The target is a STAS domain-containing protein from Tateyamaria: MTEQILLPSRLDAKELSAFAPRLTRACSGGQVHLDASNVTHMGALAAQLIIAAARAQYAQGGTLEISAISDRAGRQLAMMGLTPEHLSEGAP

The starting antibody Fv, numbered sequentially along each chain, is: VH: QVQLVQSGAEVKKPGSSVKVSCKASGYTSTSRPFHWVRQAPGQGLEWIGVIFTLIGYTAYNQKFKGRATITADKSTSTAYMELSSLRSEDTAVYYCAREVASSNNPGGLIPVWGQGTLVTVSS VL: QIQLTQSPSSLSASVGDRVTITCSASSSVNFIYWYQQKPGKAPKAWIYKTSNLQSGVPSRFSGSGSGTDYTLTISSLQPEDFATYYCQQHDGYISTFGGGTKVEIK

Computed backbone of the complex, before any changes:
Amino acid sequence: MTEQILLPSRLDAKELSAFAPRLTRACSGGQVHLDASNVTHMGALAAQLIIAAARAQYAQGGTLEISAISDRAGRQLAMMGLTPEHLSEGAP
Amino acid sequence: QVQLVQSGAEVKKPGSSVKVSCKASGYTSTSRPFHWVRQAPGQGLEWIGVIFTLIGYTAYNQKFKGRATITADKSTSTAYMELSSLRSEDTAVYYCAREVASSNNPGGLIPVWGQGTLVTVSS
Amino acid sequence: QIQLTQSPSSLSASVGDRVTITCSASSSVNFIYWYQQKPGKAPKAWIYKTSNLQSGVPSRFSGSGSGTDYTLTISSLQPEDFATYYCQQHDGYISTFGGGTKVEIK
Repeated sequence: MTEQILLPSRLDAKELSAFAPRLTRACSGGQVHLDASNVTHMGALAAQLIIAAARAQYAQGGTLEISAISDRAGRQLAMMGLTPEHLSEGAP
Repeated sequence: QVQLVQSGAEVKKPGSSVKVSCKASGYTSTSRPFHWVRQAPGQGLEWIGVIFTLIGYTAYNQKFKGRATITADKSTSTAYMELSSLRSEDTAVYYCAREVASSNNPGGLIPVWGQGTLVTVSS
Repeated sequence: QIQLTQSPSSLSASVGDRVTITCSASSSVNFIYWYQQKPGKAPKAWIYKTSNLQSGVPSRFSGSGSGTDYTLTISSLQPEDFATYYCQQHDGYISTFGGGTKVEIK
């Protein structure tokens, strides 16, 4: 089963707190595709949450991938030395 | 279509080390990990470890921790497994294998296997 | 690490027989993967997440189980099914294989 999840535009602490339960529910061991095309603020906390979700997916025999990413969010990850593929690997 | 091609057979003396390479070619996802598995003659499959190539994270079967080292070169899509302090009981076919992303290939499943590399340890 | 014990280690059966192979885990696992291996060949992924057949696997194969006890069943054994079958568990980043069950022609 594949879950498609559109990420909110701002991924600050408040938005992530509200969003995390939805992400957790989607991480049930199937395929999860995160759409980051609308994201304008991608910080370290958001990156850590996505990495944790990918790790949880792998542990359940699932997968998680970033299916799309905005130029802005991609540059913000790059400033942290990360790519969407790094997030999808999910390892500690 | 992903293919894994391993380095050729090796004959080693006890106490030495061996390093086996595994090159992935064809259409691949660079984010899927490589696994190493061995099979001694007439014996079953024995998982050695895994590497996640982008971040370099490795995990090992505890039996091989301290002797096995798994590395990868992302630029050449090649994984390596080095086993040190070789003994005769390390004689086996060493396989690399890779996960692929799809609805039918979940995490931890290893559908793509290399041809195997025979490592013979004898004095 | 979780140990997987397969039984029987080998069996002989006739074409058309129903064959059941078991895989028992030393502690509870969420699912099991199964592999088929023929002599001189690399293993093939066969069943994923306990009961799901890989593409191209005949419908006479089935998998079931939960907790510590899992099975692979062949409803009507065919000549091409003579092989060794391995179970695999996956817990976090660590995998282990069972010892294998060799299925031979009687």

All structures and mutation effects here are inferred from computational predictions, not measured.

We begin with light-chain Tyr93→Phe in CDR-L3. The tyrosine rests against target Tyr58, Ala91 and Pro92 and hydrogen-bonds to the Gly90 backbone. When this mutation enters the starting design, our baseline, predicted binding declines sharply. No reliable pose emerges, so blaming the missing hydroxyl bond is only an inference.

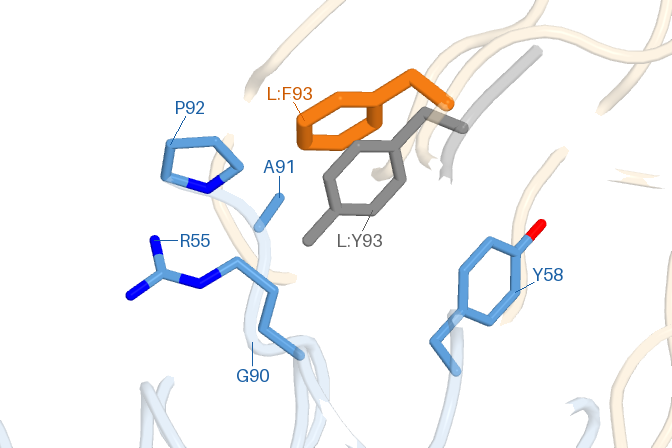
Light-chain Tyr93→Phe is overlaid on the earlier pose, old side chain gray and new orange, with target Tyr58, Gly90 and Pro92 in blue. Throughout, dashed lines are the polar contacts of just the one model drawn; only those that persist from model to model count as bonds in the text.

Heavy-chain Ile55→Ser changes a CDR-H2 residue that touches target Ala91 and bonds to Glu89 through its backbone. For predicted binding, the mutation is strongly beneficial, and this candidate becomes the baseline. Serine keeps the backbone bond and adds a side-chain hydrogen bond to Glu89. A small hydroxyl plausibly suits that carboxylate much better than a branched hydrocarbon does.

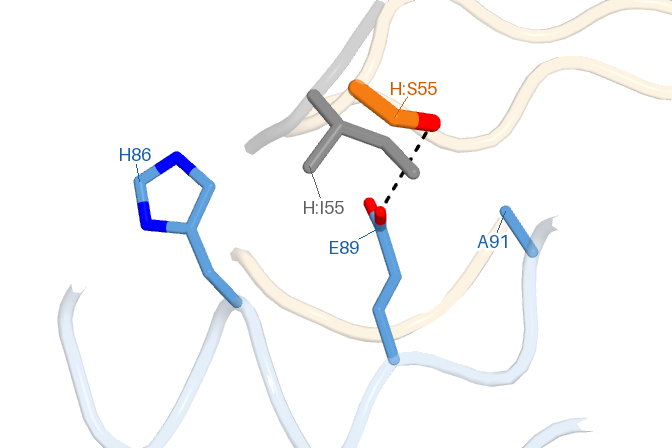
Heavy-chain Ile55→Ser is shown with target His86, Glu89 and Ala91.

Heavy-chain Ser55→Tyr swaps that Glu89-bonded serine for an aromatic residue. This candidate is probably looser than the baseline, by prediction. Tyrosine lies against target His86, Glu89 and Ala91 and bonds to the His86 backbone, but these gains apparently cannot replace the lost side-chain bond to Glu89.

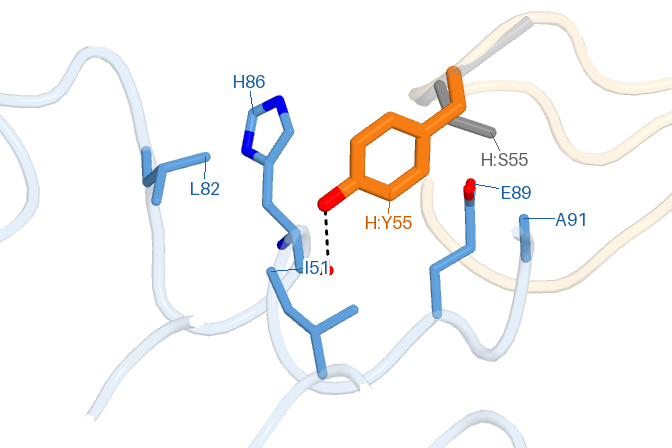
Heavy-chain Ser55→Tyr appears beside target His86, Glu89 and Ala91.

In CDR-H3, heavy-chain Gly107→Ile adds a side chain where glycine pairs backbone to backbone with target Gly61. With it in the baseline, modelled binding declines. Isoleucine keeps the pairing and contacts target Tyr58, Gly61, Gly62 and Thr63, but light-chain His90 loses its packing against Tyr58, suggesting crowding.

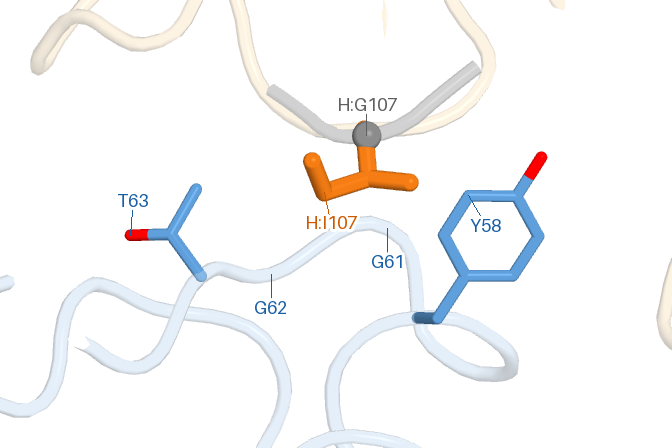
Heavy-chain Gly107→Ile is drawn with target Tyr58, Gly61, Gly62 and Thr63.

Light-chain Tyr93→Phe returns on the Ser55 baseline, where the tyrosine touches target Arg55, Tyr58 and Pro92 and bonds to the Gly90 backbone. As far as computed binding goes, it is neutral. Phenylalanine keeps the packing without the bond, and the heavy-chain Leu54 backbone gains a bond to target His86. Perhaps a better-anchored CDR-H2 makes the hydroxyl dispensable. The baseline retains tyrosine.

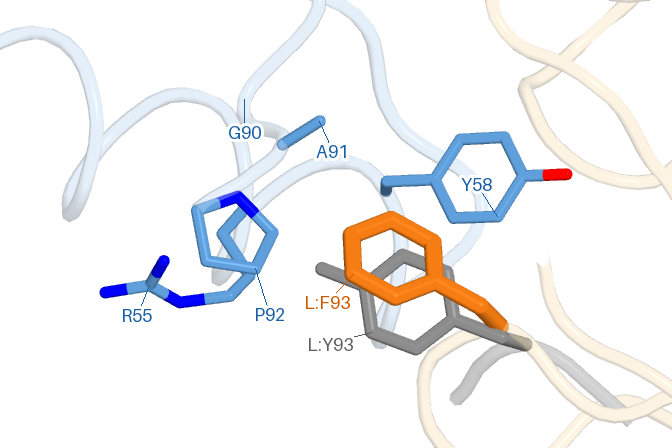
Light-chain Tyr93→Phe sits among target Arg55, Tyr58, Gly90 and Pro92.

Heavy-chain Ser55→Thr adds a methyl group to the serine holding target Glu89. The prediction flags it as probably looser than the baseline. The Glu89 bonds survive, but threonine now touches target Ala91 while heavy-chain Tyr57 loses that contact. Isoleucine and tyrosine also reached Ala91, so extra bulk here may disturb how the loop sits.

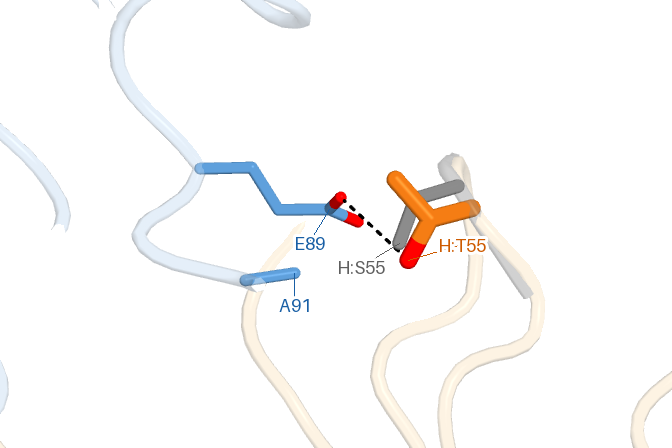
Heavy-chain Ser55→Thr is shown with target Glu89 and Ala91.

Heavy-chain Pro106→Tyr replaces a CDR-H3 proline lying against target Gly61. When it is introduced, predicted binding holds steady, and the baseline is unchanged. Tyrosine covers Gly61 too, while hydrogen bonds appear from the heavy-chain Ser102 backbone to target Gln31 and from light-chain Lys49 to the target Gln60 backbone. Either ring seems adequate against a glycine.

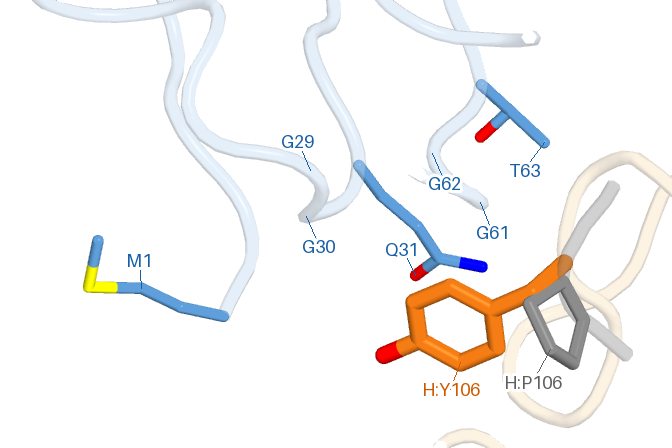
Heavy-chain Pro106→Tyr appears near target Gln31, Gly61 and Gly62.

Light-chain His90→Phe alters a CDR-L3 residue that leans on target Tyr58 and bonds to its backbone. For modelled binding, the mutation is neutral and is not kept. Phenylalanine preserves the packing but not the bond, and light-chain Tyr93 lets go of target Tyr58 and Gly90. Light-chain Lys49 again gains its bond to target Gln60, which may partly compensate.

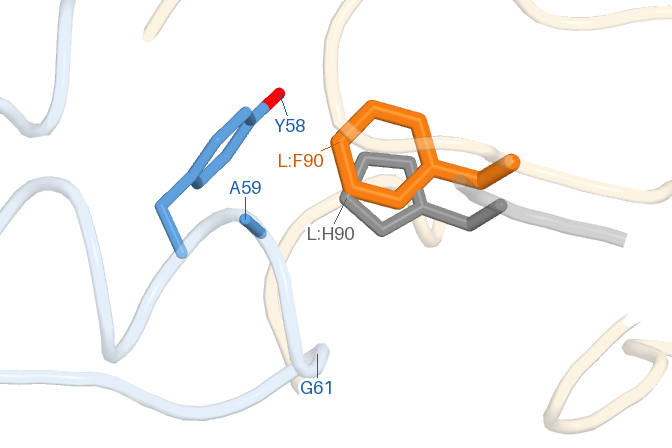
Light-chain His90→Phe is drawn with target Tyr58, Ala59 and Gly61.

Heavy-chain Phe52→Tyr adds a hydroxyl to a CDR-H2 ring nestled against target Tyr58, Glu89 and Ala91. This candidate is predicted to be probably looser than the baseline. The ring trades Tyr58 for Pro92, heavy-chain Gly107 loses its bond to target Gly61, and light-chain His90 no longer packs against Tyr58. Although heavy-chain Arg32 picks up Tyr58, accommodating the hydroxyl seems to unsettle the wider interface.

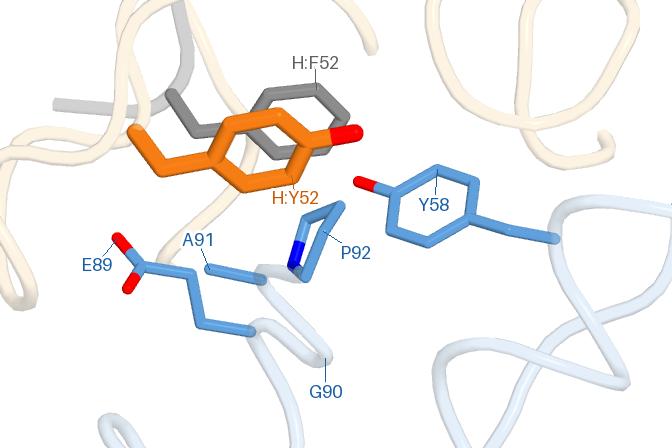
Heavy-chain Phe52→Tyr sits among target Tyr58, Glu89, Ala91 and Pro92.

Heavy-chain Pro106→Glu puts a charge where proline covers target Gly61. Once it enters the baseline, computed binding declines. Glutamate only grazes Gly61. Since tyrosine is tolerated, the likely problem is that a flexible carboxylate prefers water to the surface a ring can cover.

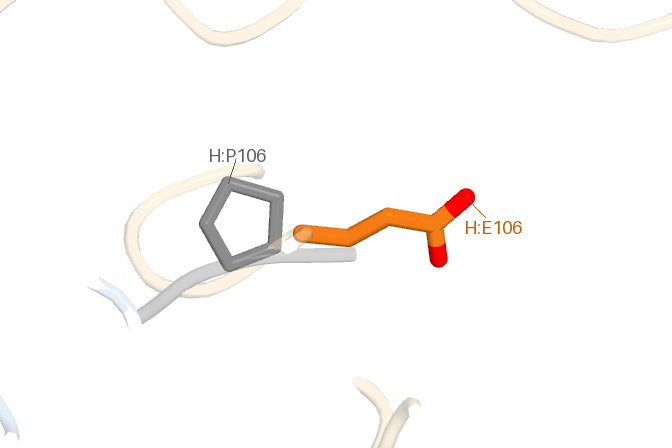
Heavy-chain Pro106→Glu is shown with the old binder overlaid on the new pose.

Heavy-chain Leu54→Gly removes a CDR-H2 side chain touching target Glu85, His86 and Glu89, at a position whose backbone bonds to Glu89. For predicted binding, the mutation is beneficial, and it joins the baseline. Glycine keeps that bond. Heavy-chain Ser55 now contacts target His86, heavy-chain Thr30 bonds to target Glu65, and light-chain Asn30 bonds to the target Ala59 backbone. Some contacts go, including the heavy-chain Thr53 bond to Glu89. Removing a greasy side chain from this acidic patch may let the loop settle more comfortably.

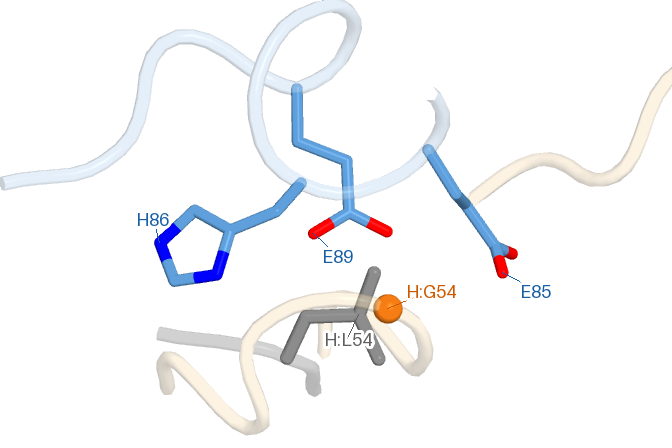
Heavy-chain Leu54→Gly appears beside target Glu85, His86 and Glu89.

Light-chain Tyr93→Asp replaces a residue that now contacts target Arg55, Tyr58 and Ala91 and bonds to the Glu89 and Gly90 backbones. It is flagged as probably looser in prediction. Aspartate reaches only target Pro92. Losing the aromatic surface is the likely cost, perhaps compounded by placing negative charge near Glu89.

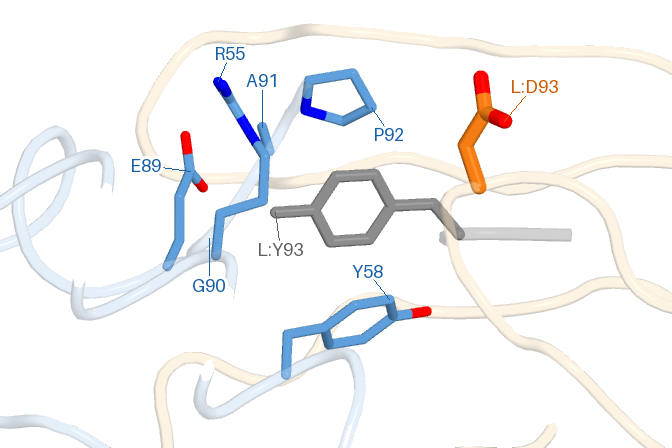
Light-chain Tyr93→Asp is drawn with target Arg55, Tyr58, Glu89 and Pro92.

Heavy-chain Gly108→Ala adds a methyl to a CDR-H3 residue that just brushes target Tyr58. When it is introduced, expected binding declines. Alanine makes no consistent target contact, and light-chain Phe31 gives way to light-chain Lys49 against target Gly61. The contacts do not really explain the result; the loop may need glycine's backbone freedom.

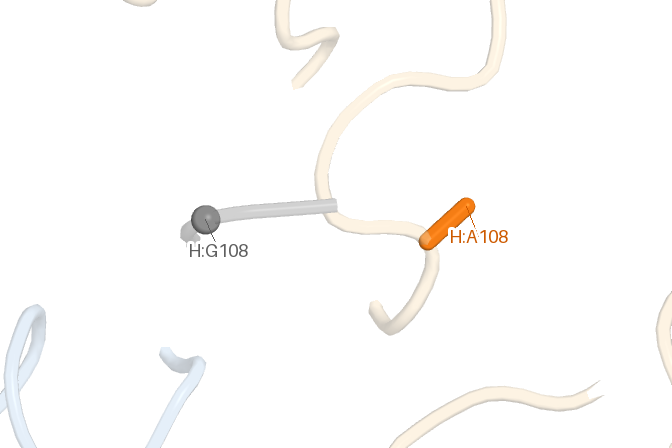
Heavy-chain Gly108→Ala is shown with the old binder superposed on the new pose.

Heavy-chain Ser103→Thr enlarges a CDR-H3 residue that scarcely reaches target Gln31. In terms of computed binding, it is neutral, and serine stays. Threonine hydrogen-bonds to Gln31, but heavy-chain Thr30 releases target Glu65 and light-chain Tyr93 leaves target Ala91, so gains and losses may cancel.

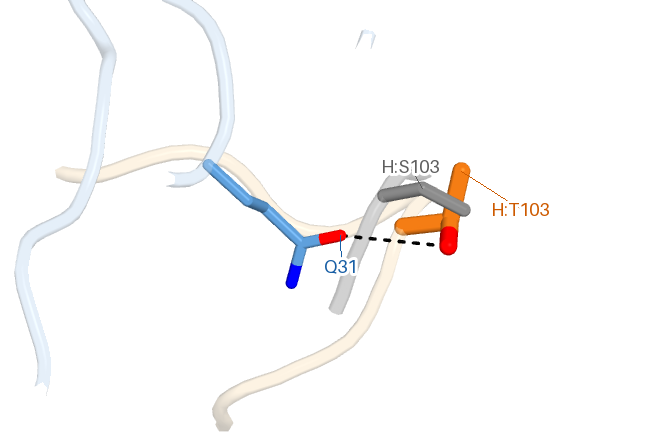
Heavy-chain Ser103→Thr appears beside target Gln31.

Heavy-chain Gly54→Arg puts a long cation where glycine offers only its backbone bond to target Glu89. The prediction marks this candidate as probably looser than the baseline. Arginine forms salt bridges with target Glu65 and Glu89 and touches Glu85. However, the backbone bond disappears, as do those from heavy-chain Thr30 to Glu65 and light-chain Tyr93 to target Gly90. As with leucine, bulk seems costly here, even with a complementary charge.

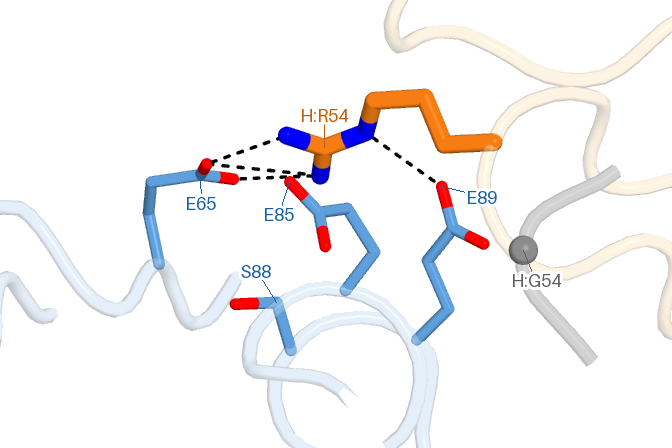
Heavy-chain Gly54→Arg sits among target Glu65, Glu85 and Glu89.

Heavy-chain Gly107→Ser revisits the glycine paired with the target Gly61 backbone. When it is introduced, predicted binding improves, and the mutation is carried forward. Serine preserves the pairing, nestles against target Tyr58 and Gly61, and hydrogen-bonds to the Gly62 backbone. Unlike isoleucine on the earlier baseline, it leaves light-chain His90 against Tyr58, suggesting room for a small polar group.

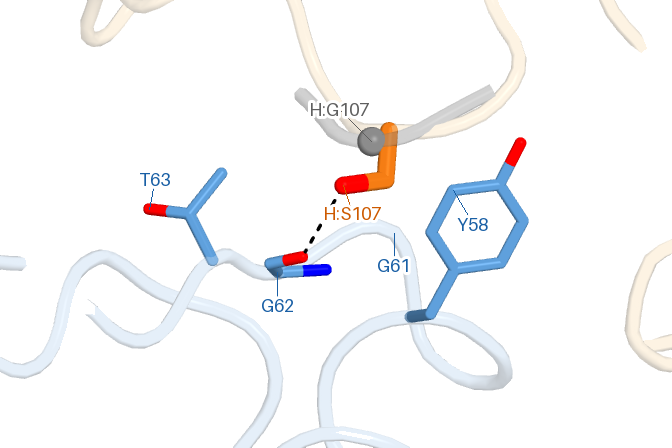
Heavy-chain Gly107→Ser is drawn with target Tyr58, Gly61 and Gly62.

The best candidate overall carries heavy-chain Leu54→Gly, Ile55→Ser and Gly107→Ser, and is predicted to bind far better than the start: VH: QVQLVQSGAEVKKPGSSVKVSCKASGYTSTSRPFHWVRQAPGQGLEWIGVIFTGSGYTAYNQKFKGRATITADKSTSTAYMELSSLRSEDTAVYYCAREVASSNNPSGLIPVWGQGTLVTVSS VL: QIQLTQSPSSLSASVGDRVTITCSASSSVNFIYWYQQKPGKAPKAWIYKTSNLQSGVPSRFSGSGSGTDYTLTISSLQPEDFATYYCQQHDGYISTFGGGTKVEIK

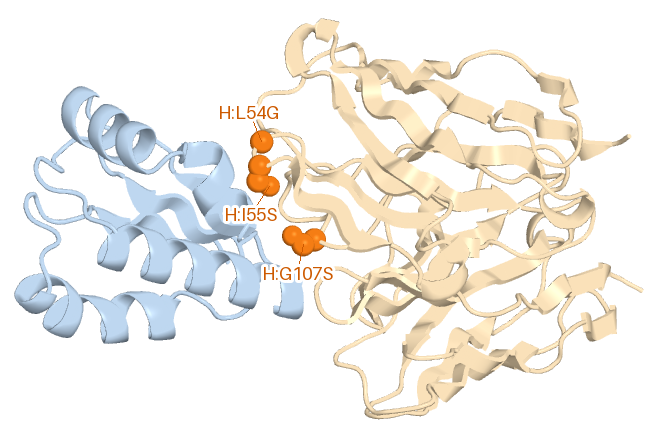
The final complex has the target in pale blue, the binder in pale orange and the changed side chains as orange spheres.

Against this target, the predictions favor small residues where the heavy-chain loops hydrogen-bond through their backbones: Gly54 and Ser55 at target Glu89, and Ser107 at target Gly61 and Gly62. Around target Tyr58, they favor keeping heavy-chain Phe52 and aromatic rings at light-chain positions 90 and 93, with tyrosine the safer choice at 93. Heavy-chain Glu99 also bonds to Tyr58, though it is never varied. Heavy-chain position 106 suits a ring that covers target Gly61, and 108 is better left as glycine.

The predictions disfavor bulk at heavy-chain 54, 55 and 107, a hydroxyl on the ring at heavy-chain 52, and acidic side chains at heavy-chain 106 or light-chain 93. Added contacts, even salt bridges, appear to be worth little when they displace the backbone hydrogen bonds or the packing around target Tyr58.